Researcher: The target is a DUF7355 domain-containing protein from Kanagawavirus: MFPKIQEVVDVVFRQVLSNHIRQKLDSSVEAKIHAEVTGVLNIMYGDFVERVEIKHTSFTSYIEVHFNAEDPYIVWVEFDLTTATSSKGFI

The starting nanobody is: EVQLQESGGGLVQAGGSLRLSCAASGSLSSVLAVGWYRQAPGKQREVVAVITSTGVTIYVDSVKGRFTISRDNAKNTVYLQMNSLKPEDTAVYYCNVQRSLDPDDNEWGKGTLVTVSS

Structure prediction before any mutation:
Amino acid sequence: MFPKIQEVVDVVFRQVLSNHIRQKLDSSVEAKIHAEVTGVLNIMYGDFVERVEIKHTSFTSYIEVHFNAEDPYIVWVEFDLTTATSSKGFI
Amino acid sequence: EVQLQESGGGLVQAGGSLRLSCAASGSLSSVLAVGWYRQAPGKQREVVAVITSTGVTIYVDSVKGRFTISRDNAKNTVYLQMNSLKPEDTAVYYCNVQRSLDPDDNEWGKGTLVTVSS
Repeated sequence: MFPKIQEVVDVVFRQVLSNHIRQKLDSSVEAKIHAEVTGVLNIMYGDFVERVEIKHTSFTSYIEVHFNAEDPYIVWVEFDLTTATSSKGFI
Repeated sequence: EVQLQESGGGLVQAGGSLRLSCAASGSLSSVLAVGWYRQAPGKQREVVAVITSTGVTIYVDSVKGRFTISRDNAKNTVYLQMNSLKPEDTAVYYCNVQRSLDPDDNEWGKGTLVTVSS
């Protein structure tokens, strides 16, 4: 019922991002990733999911999943489609 | 608005197989995702499997390797192939479509009963 952080990371990275490895991260690919993550998480955790955002810095990209449970928190997954790498965090 | 009708449920012996269908009255190509859920007597409804419009699939651990979700966009139908069925798989199975990024923008089917005898 309550989202487990590792389960969320596994969905985002292993089930979604892995299908896009070595694709150029343009607006079309970004929109597909966003829709895929949102669709899966809404089904799995719909009551808890507030929003999904994809953000970029000069060096990296990451997906933020914002949960609106009694104790709101964010899970983020940093990724690079060109090198097939990821890292994770949460607040 | 999308209307959903599940079918394919029934009585089957443990170890057997069933294929459930979720037929939609409208196009499934525009929805975000379709999920199969189940509800056993006295328990909360739980997700079983998810398929997105792009073909990404997710399974809960209890069915992984035994159940397969798939989609046929030409028929506007999503399937759940259930193999190696166990008595604990006994439940009413429902499909749900997530139509947009709004989590409240969803539709449920009416359900189909699966009974697995020992």

Modeller: Every structure and effect here is expected from a prediction model, not measured, and real binding may differ.

Researcher: Numbering each chain sequentially, take T52I in the binder's CDR2. The start has no reliable pose, so T52 has no assignable contacts. Would the variant hold the target more firmly?

Modeller: No, less firmly, by prediction. Isoleucine replaces a hydroxyl with extra hydrocarbon, but the pose remains uncertain, so contacts can't explain the drop.

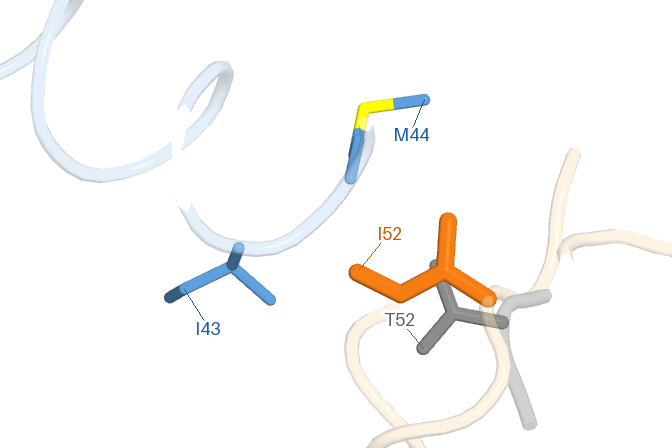
T52I near target I43 and M44, with the old side chain gray, the new one orange and target residues blue. Here and below, any dashes link polar atoms that lie close in one sampled model; some don't hold up in repeat predictions, and the text doesn't count them.

Researcher: A33 in CDR1 has no established partners either. Would you expect A33G to loosen the hold?

Modeller: Yes, the predicted hold loosens, again without a trustworthy pose. Losing the methyl may cost packing or make the backbone too flexible.

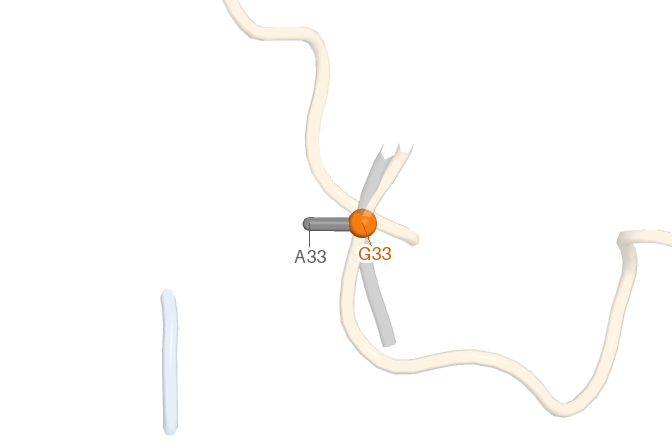
A33G, with no target residue close enough to draw.

Researcher: T54 in CDR2 likewise has no defined contacts. Tighter or looser after T54S?

Modeller: Far tighter in the prediction, and this becomes the incumbent. A credible pose appears, with S54 hydrogen-bonding to target E36 through its side chain and to Q15, N19 and E36 through backbone contacts. Serine keeps threonine's hydroxyl but drops its methyl, which probably lets the loop settle against the target's helices.

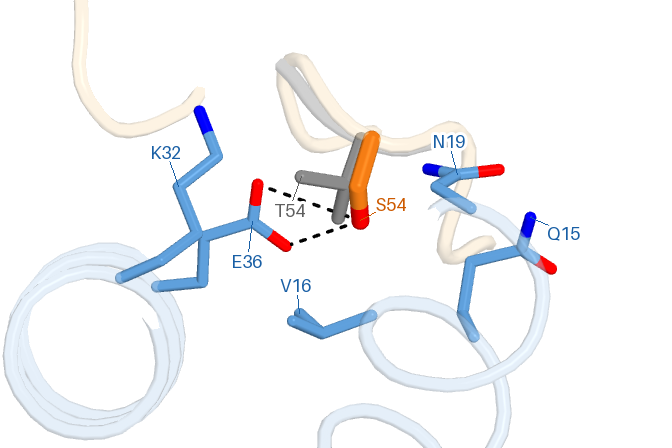
T54S with target Q15, V16, N19, K32 and E36.

Researcher: Binder S53 hydrogen-bonds to target K32 and E36. Would S53H bind better or worse than the incumbent?

Modeller: Much worse, as modelled, with no dependable pose. Histidine can hydrogen-bond, but its ring is probably too large to take serine's place.

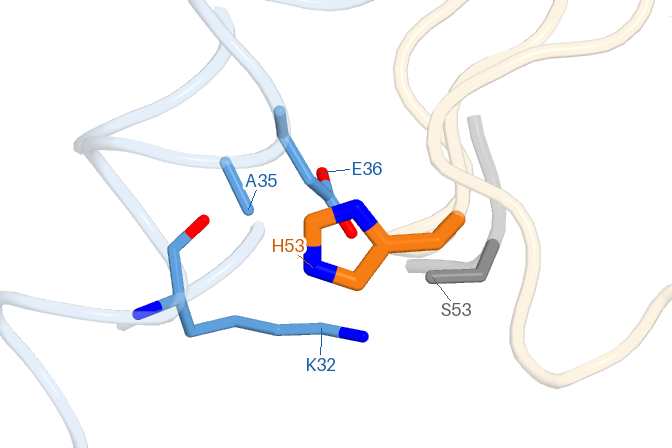
S53H with target K32, A35 and E36.

Researcher: Q98 in CDR3 hydrogen-bonds to target N42 and rests against N42 and I43. Would ordering Q98T give me a better binder?

Modeller: No, a far worse one is predicted, and the pose becomes uncertain. Short, branched threonine may lack glutamine's reach.

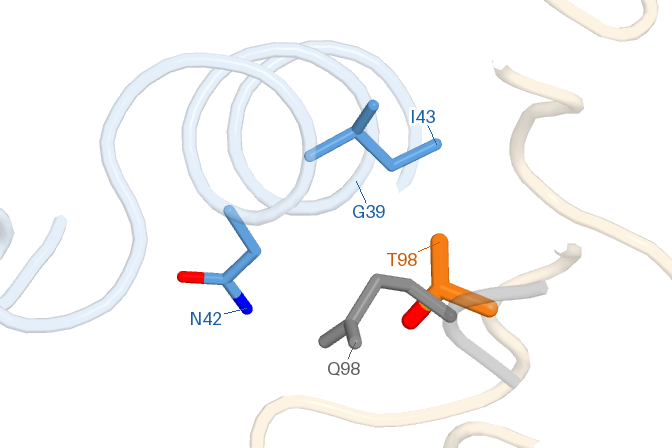
Q98T with target G39, N42 and I43.

Researcher: V56 in CDR2 lies against target V11, V12 and Q15. With V56A, would the binder hold on more firmly?

Modeller: Yes, the computed hold is firmer, making this the incumbent. Alanine keeps those partners. Binder S54 gains contact with target V16, and binder L101 with A35, while Q98 stops packing against N42. A smaller nonpolar side chain seems to let the loop sit more snugly on this helix.

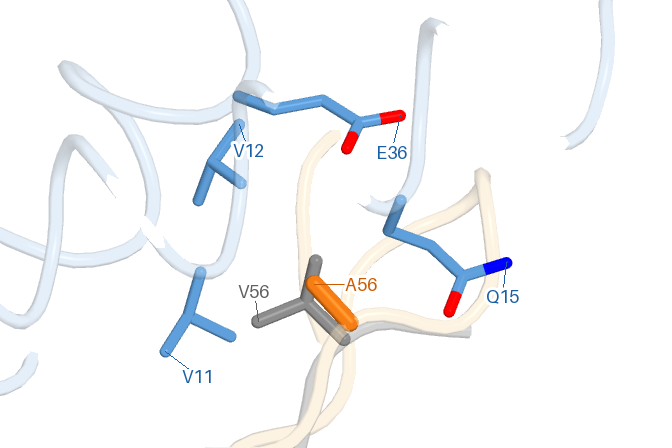
V56A with target V11, V12, Q15 and E36.

Researcher: Binder S54 now touches target V16 besides bonding to Q15, N19 and E36. Should S54R loosen the hold?

Modeller: Yes, greatly, in the prediction, and no convincing pose survives. Arginine could in principle pair with E36, but a site that disfavors even threonine probably has no room for it.

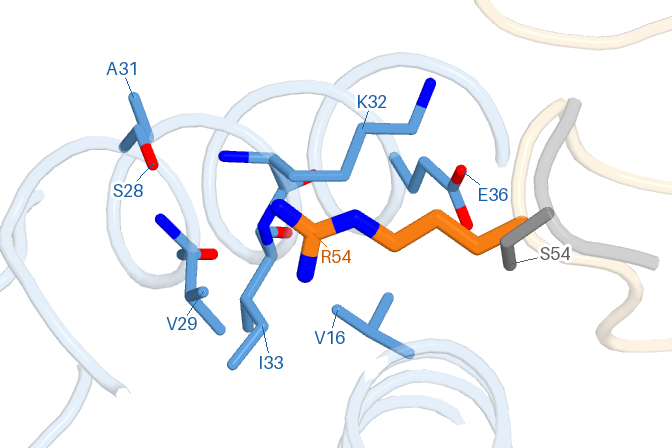
S54R with nearby target residues including V16, K32 and E36.

Researcher: Binder A56 sits on target V11, V12 and Q15. Tighter or looser after A56Y?

Modeller: Predicted to be far looser, with the placement now unclear. Tyrosine's ring likely pushes the loop off the helix.

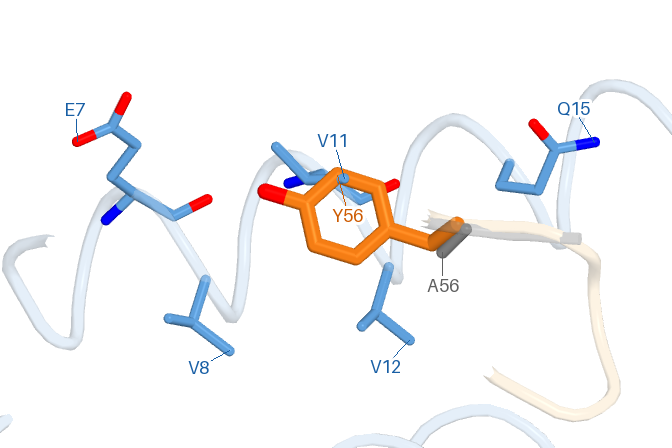
A56Y with target E7, V8, V11, V12 and Q15.

Researcher: V50 in CDR2 contacts target V40, I43 and M44. How would V50T compare with the incumbent?

Modeller: Its expected binding is much worse, and it has no reliable pose. Threonine nearly matches valine's shape, so the likely cost is burying a hydroxyl against a hydrophobic patch.

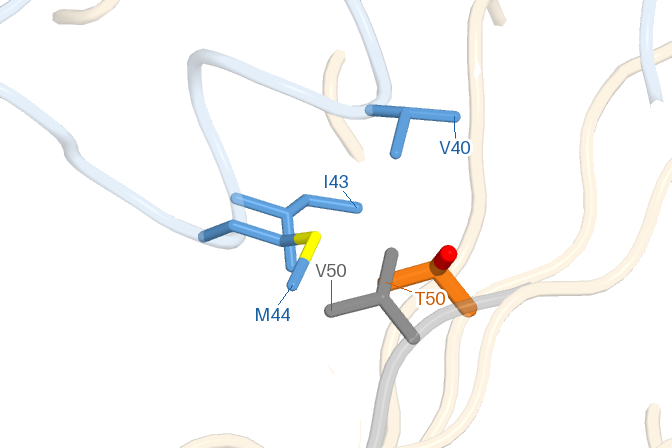
V50T with target V40, I43 and M44.

Researcher: Back to binder A56, against target V11, V12 and Q15. Is A56S a better binder to order?

Modeller: No, it is predicted to be much worse, and cannot be placed with confidence. Serine is smaller than the tolerated valine, so polarity beside the target's valines is a likelier problem than size.

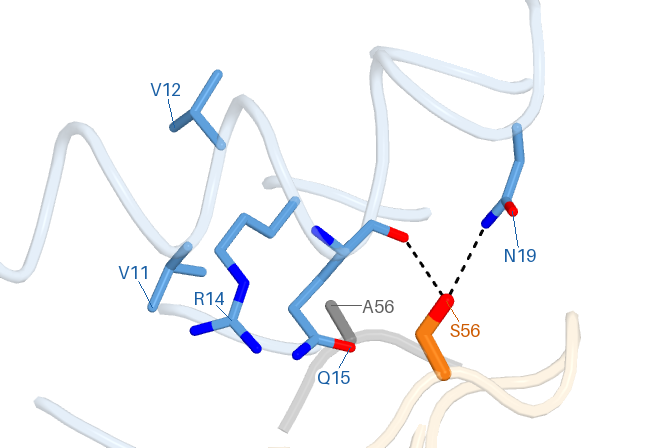
A56S with target V11, V12, R14, Q15 and N19.

Researcher: Had V50L been chosen, where binder valine meets target V40, I43 and M44, would the grip be firmer?

Modeller: No, the modelled grip is far weaker and the pose unresolved. Leucine is hydrophobic but longer and branched differently. Together with V50T, this suggests the patch needs both valine's shape and its nonpolar surface.

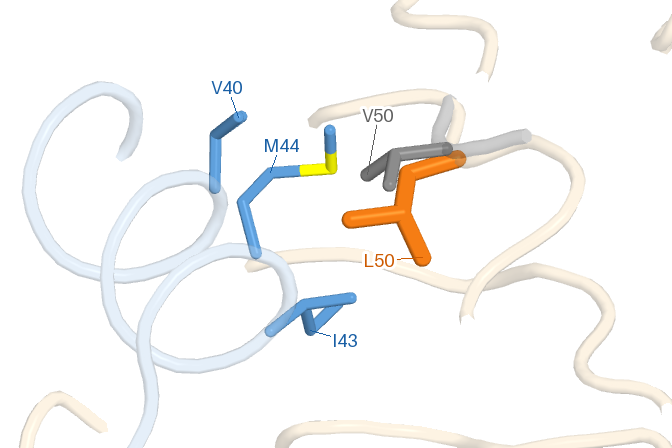
V50L with target V40, I43 and M44.

Researcher: Would S53R, replacing the binder serine bonded to target K32 and E36, loosen the hold?

Modeller: Yes, sharply, by prediction, leaving no credible pose. As with histidine, bulk is the probable cause, and arginine also brings positive charge near K32.

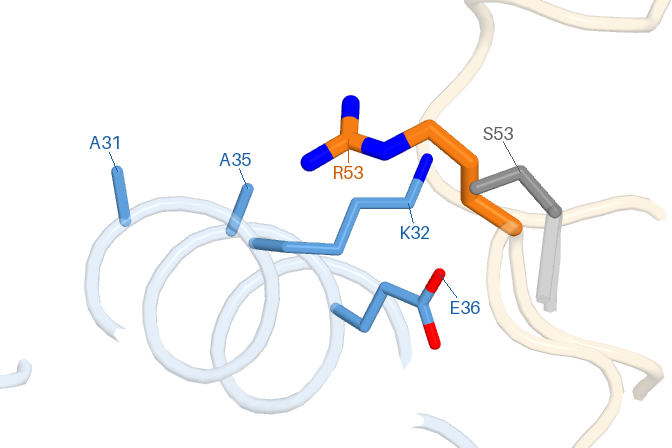
S53R with target A31, K32, A35 and E36.

Researcher: P103 in CDR3 leans on target N42. Tighter or looser after P103L?

Modeller: Neither, really: predicted binding is about the same, so the incumbent stays. Leucine still touches N42. Binder L32 gains contact with target E36, and binder K64 forms a salt bridge with E7. Meanwhile binder Y37, V47 and L101 lose contact with target I43, F2 and H34, respectively. These shifts may cancel out.

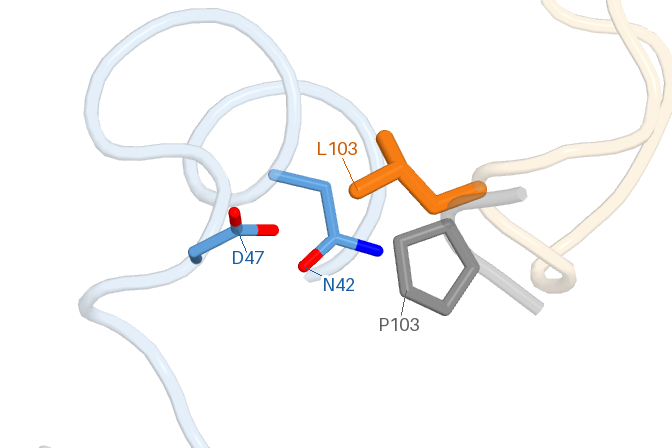
P103L with target N42 and D47.

Researcher: Binder T52 now lies against target E36 and hydrogen-bonds to it. Would T52E do better or worse than the incumbent?

Modeller: Far worse, according to the model, with no settled pose. Glutamate is longer and puts a negative charge beside E36, so crowding and repulsion are both plausible.

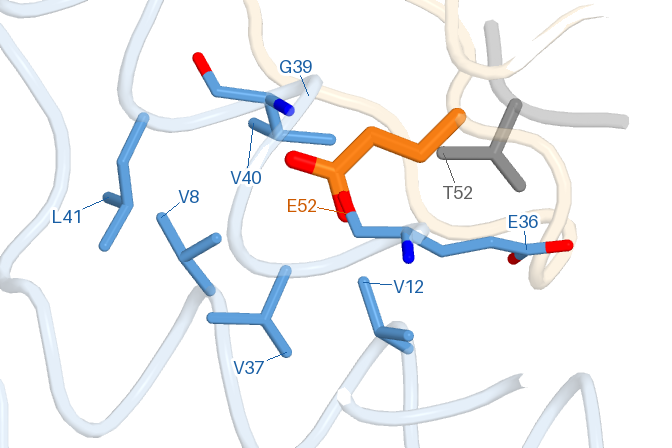
T52E with nearby target residues including V12, E36 and V40.

Researcher: Would ordering T52Q, a neutral replacement for that same partner of target E36, get me a better binder?

Modeller: No, the prediction is again far worse, without a reliable pose. Charge alone therefore seems insufficient to explain T52E. The site probably needs a compact side chain with a well-placed hydroxyl.

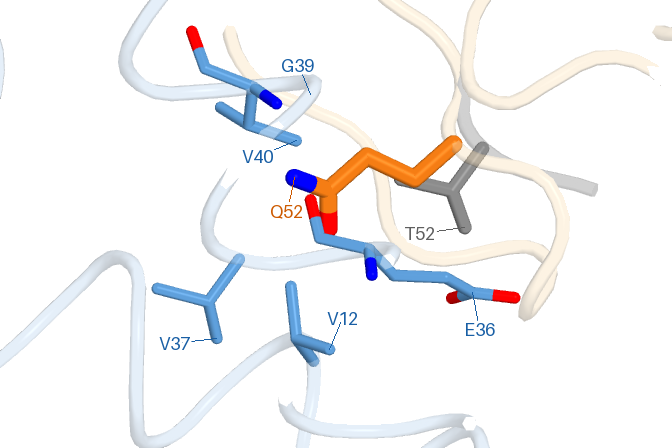
T52Q with target V12, E36, V37, G39 and V40.

Researcher: Binder A33 only grazes target G39, V40 and I43. Would A33V hold on more firmly?

Modeller: Yes, more firmly in the prediction, and it becomes the incumbent. V33 packs against G39 and I43, probably filling space over the glycine that alanine leaves open, consistent with A33G faring worse. Binder L32 shifts from target G39 to E36, and binder K64 gains a salt bridge with E7. Binder S53 loses its bond to K32, and binder I58 its contact with V8.

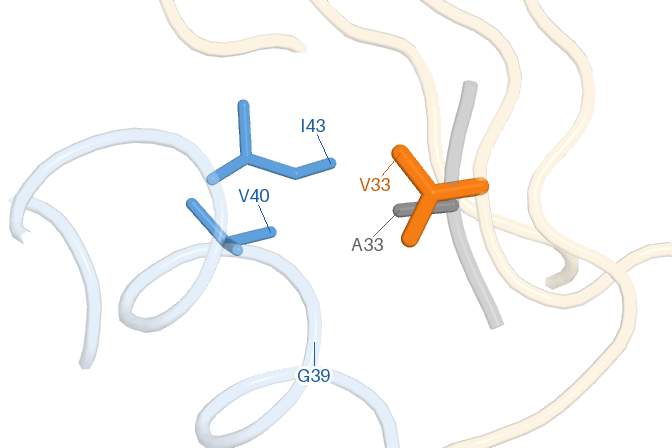
A33V with target G39, V40 and I43.

Researcher: Which design is best overall?

Modeller: The one carrying T54S, V56A and A33V, with a confidently modelled interface and far better predicted binding than the start: EVQLQESGGGLVQAGGSLRLSCAASGSLSSVLVVGWYRQAPGKQREVVAVITSSGATIYVDSVKGRFTISRDNAKNTVYLQMNSLKPEDTAVYYCNVQRSLDPDDNEWGKGTLVTVSS

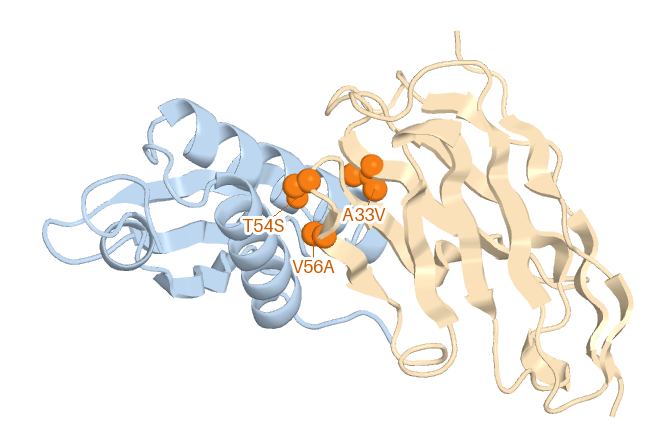
The final complex, target pale blue and binder pale orange, with side chains that differ from the start as orange spheres.

Researcher: What does this target want from a binder?

Modeller: The predictions favor a close-fitting CDR2 with small hydroxyl side chains, T52, S53 and S54, around target E36, and the backbone at S54 bonding toward Q15 and N19. They also favor compact nonpolar residues on the helices: binder V50 on target V40, I43 and M44, A56 on V11 and V12, and V33 on G39 and I43.

Binder I58 extends that hydrophobic contact. In the framework, Y37 meets target I43, V47 and V60 cover F2, D61 bonds to M1, and K64 pairs with E7, though none of these is tested by mutation. In CDR3, position 103 accepts proline or leucine, while glutamine is preferred to threonine at 98, even though Q98 makes no clear contact in the final pose.

The predictions argue against long or bulky side chains at binder positions 52 to 54 and 56, hydroxyls at 50 or 56, leucine at 50 and glycine at 33. At 54, even one extra methyl appears too much.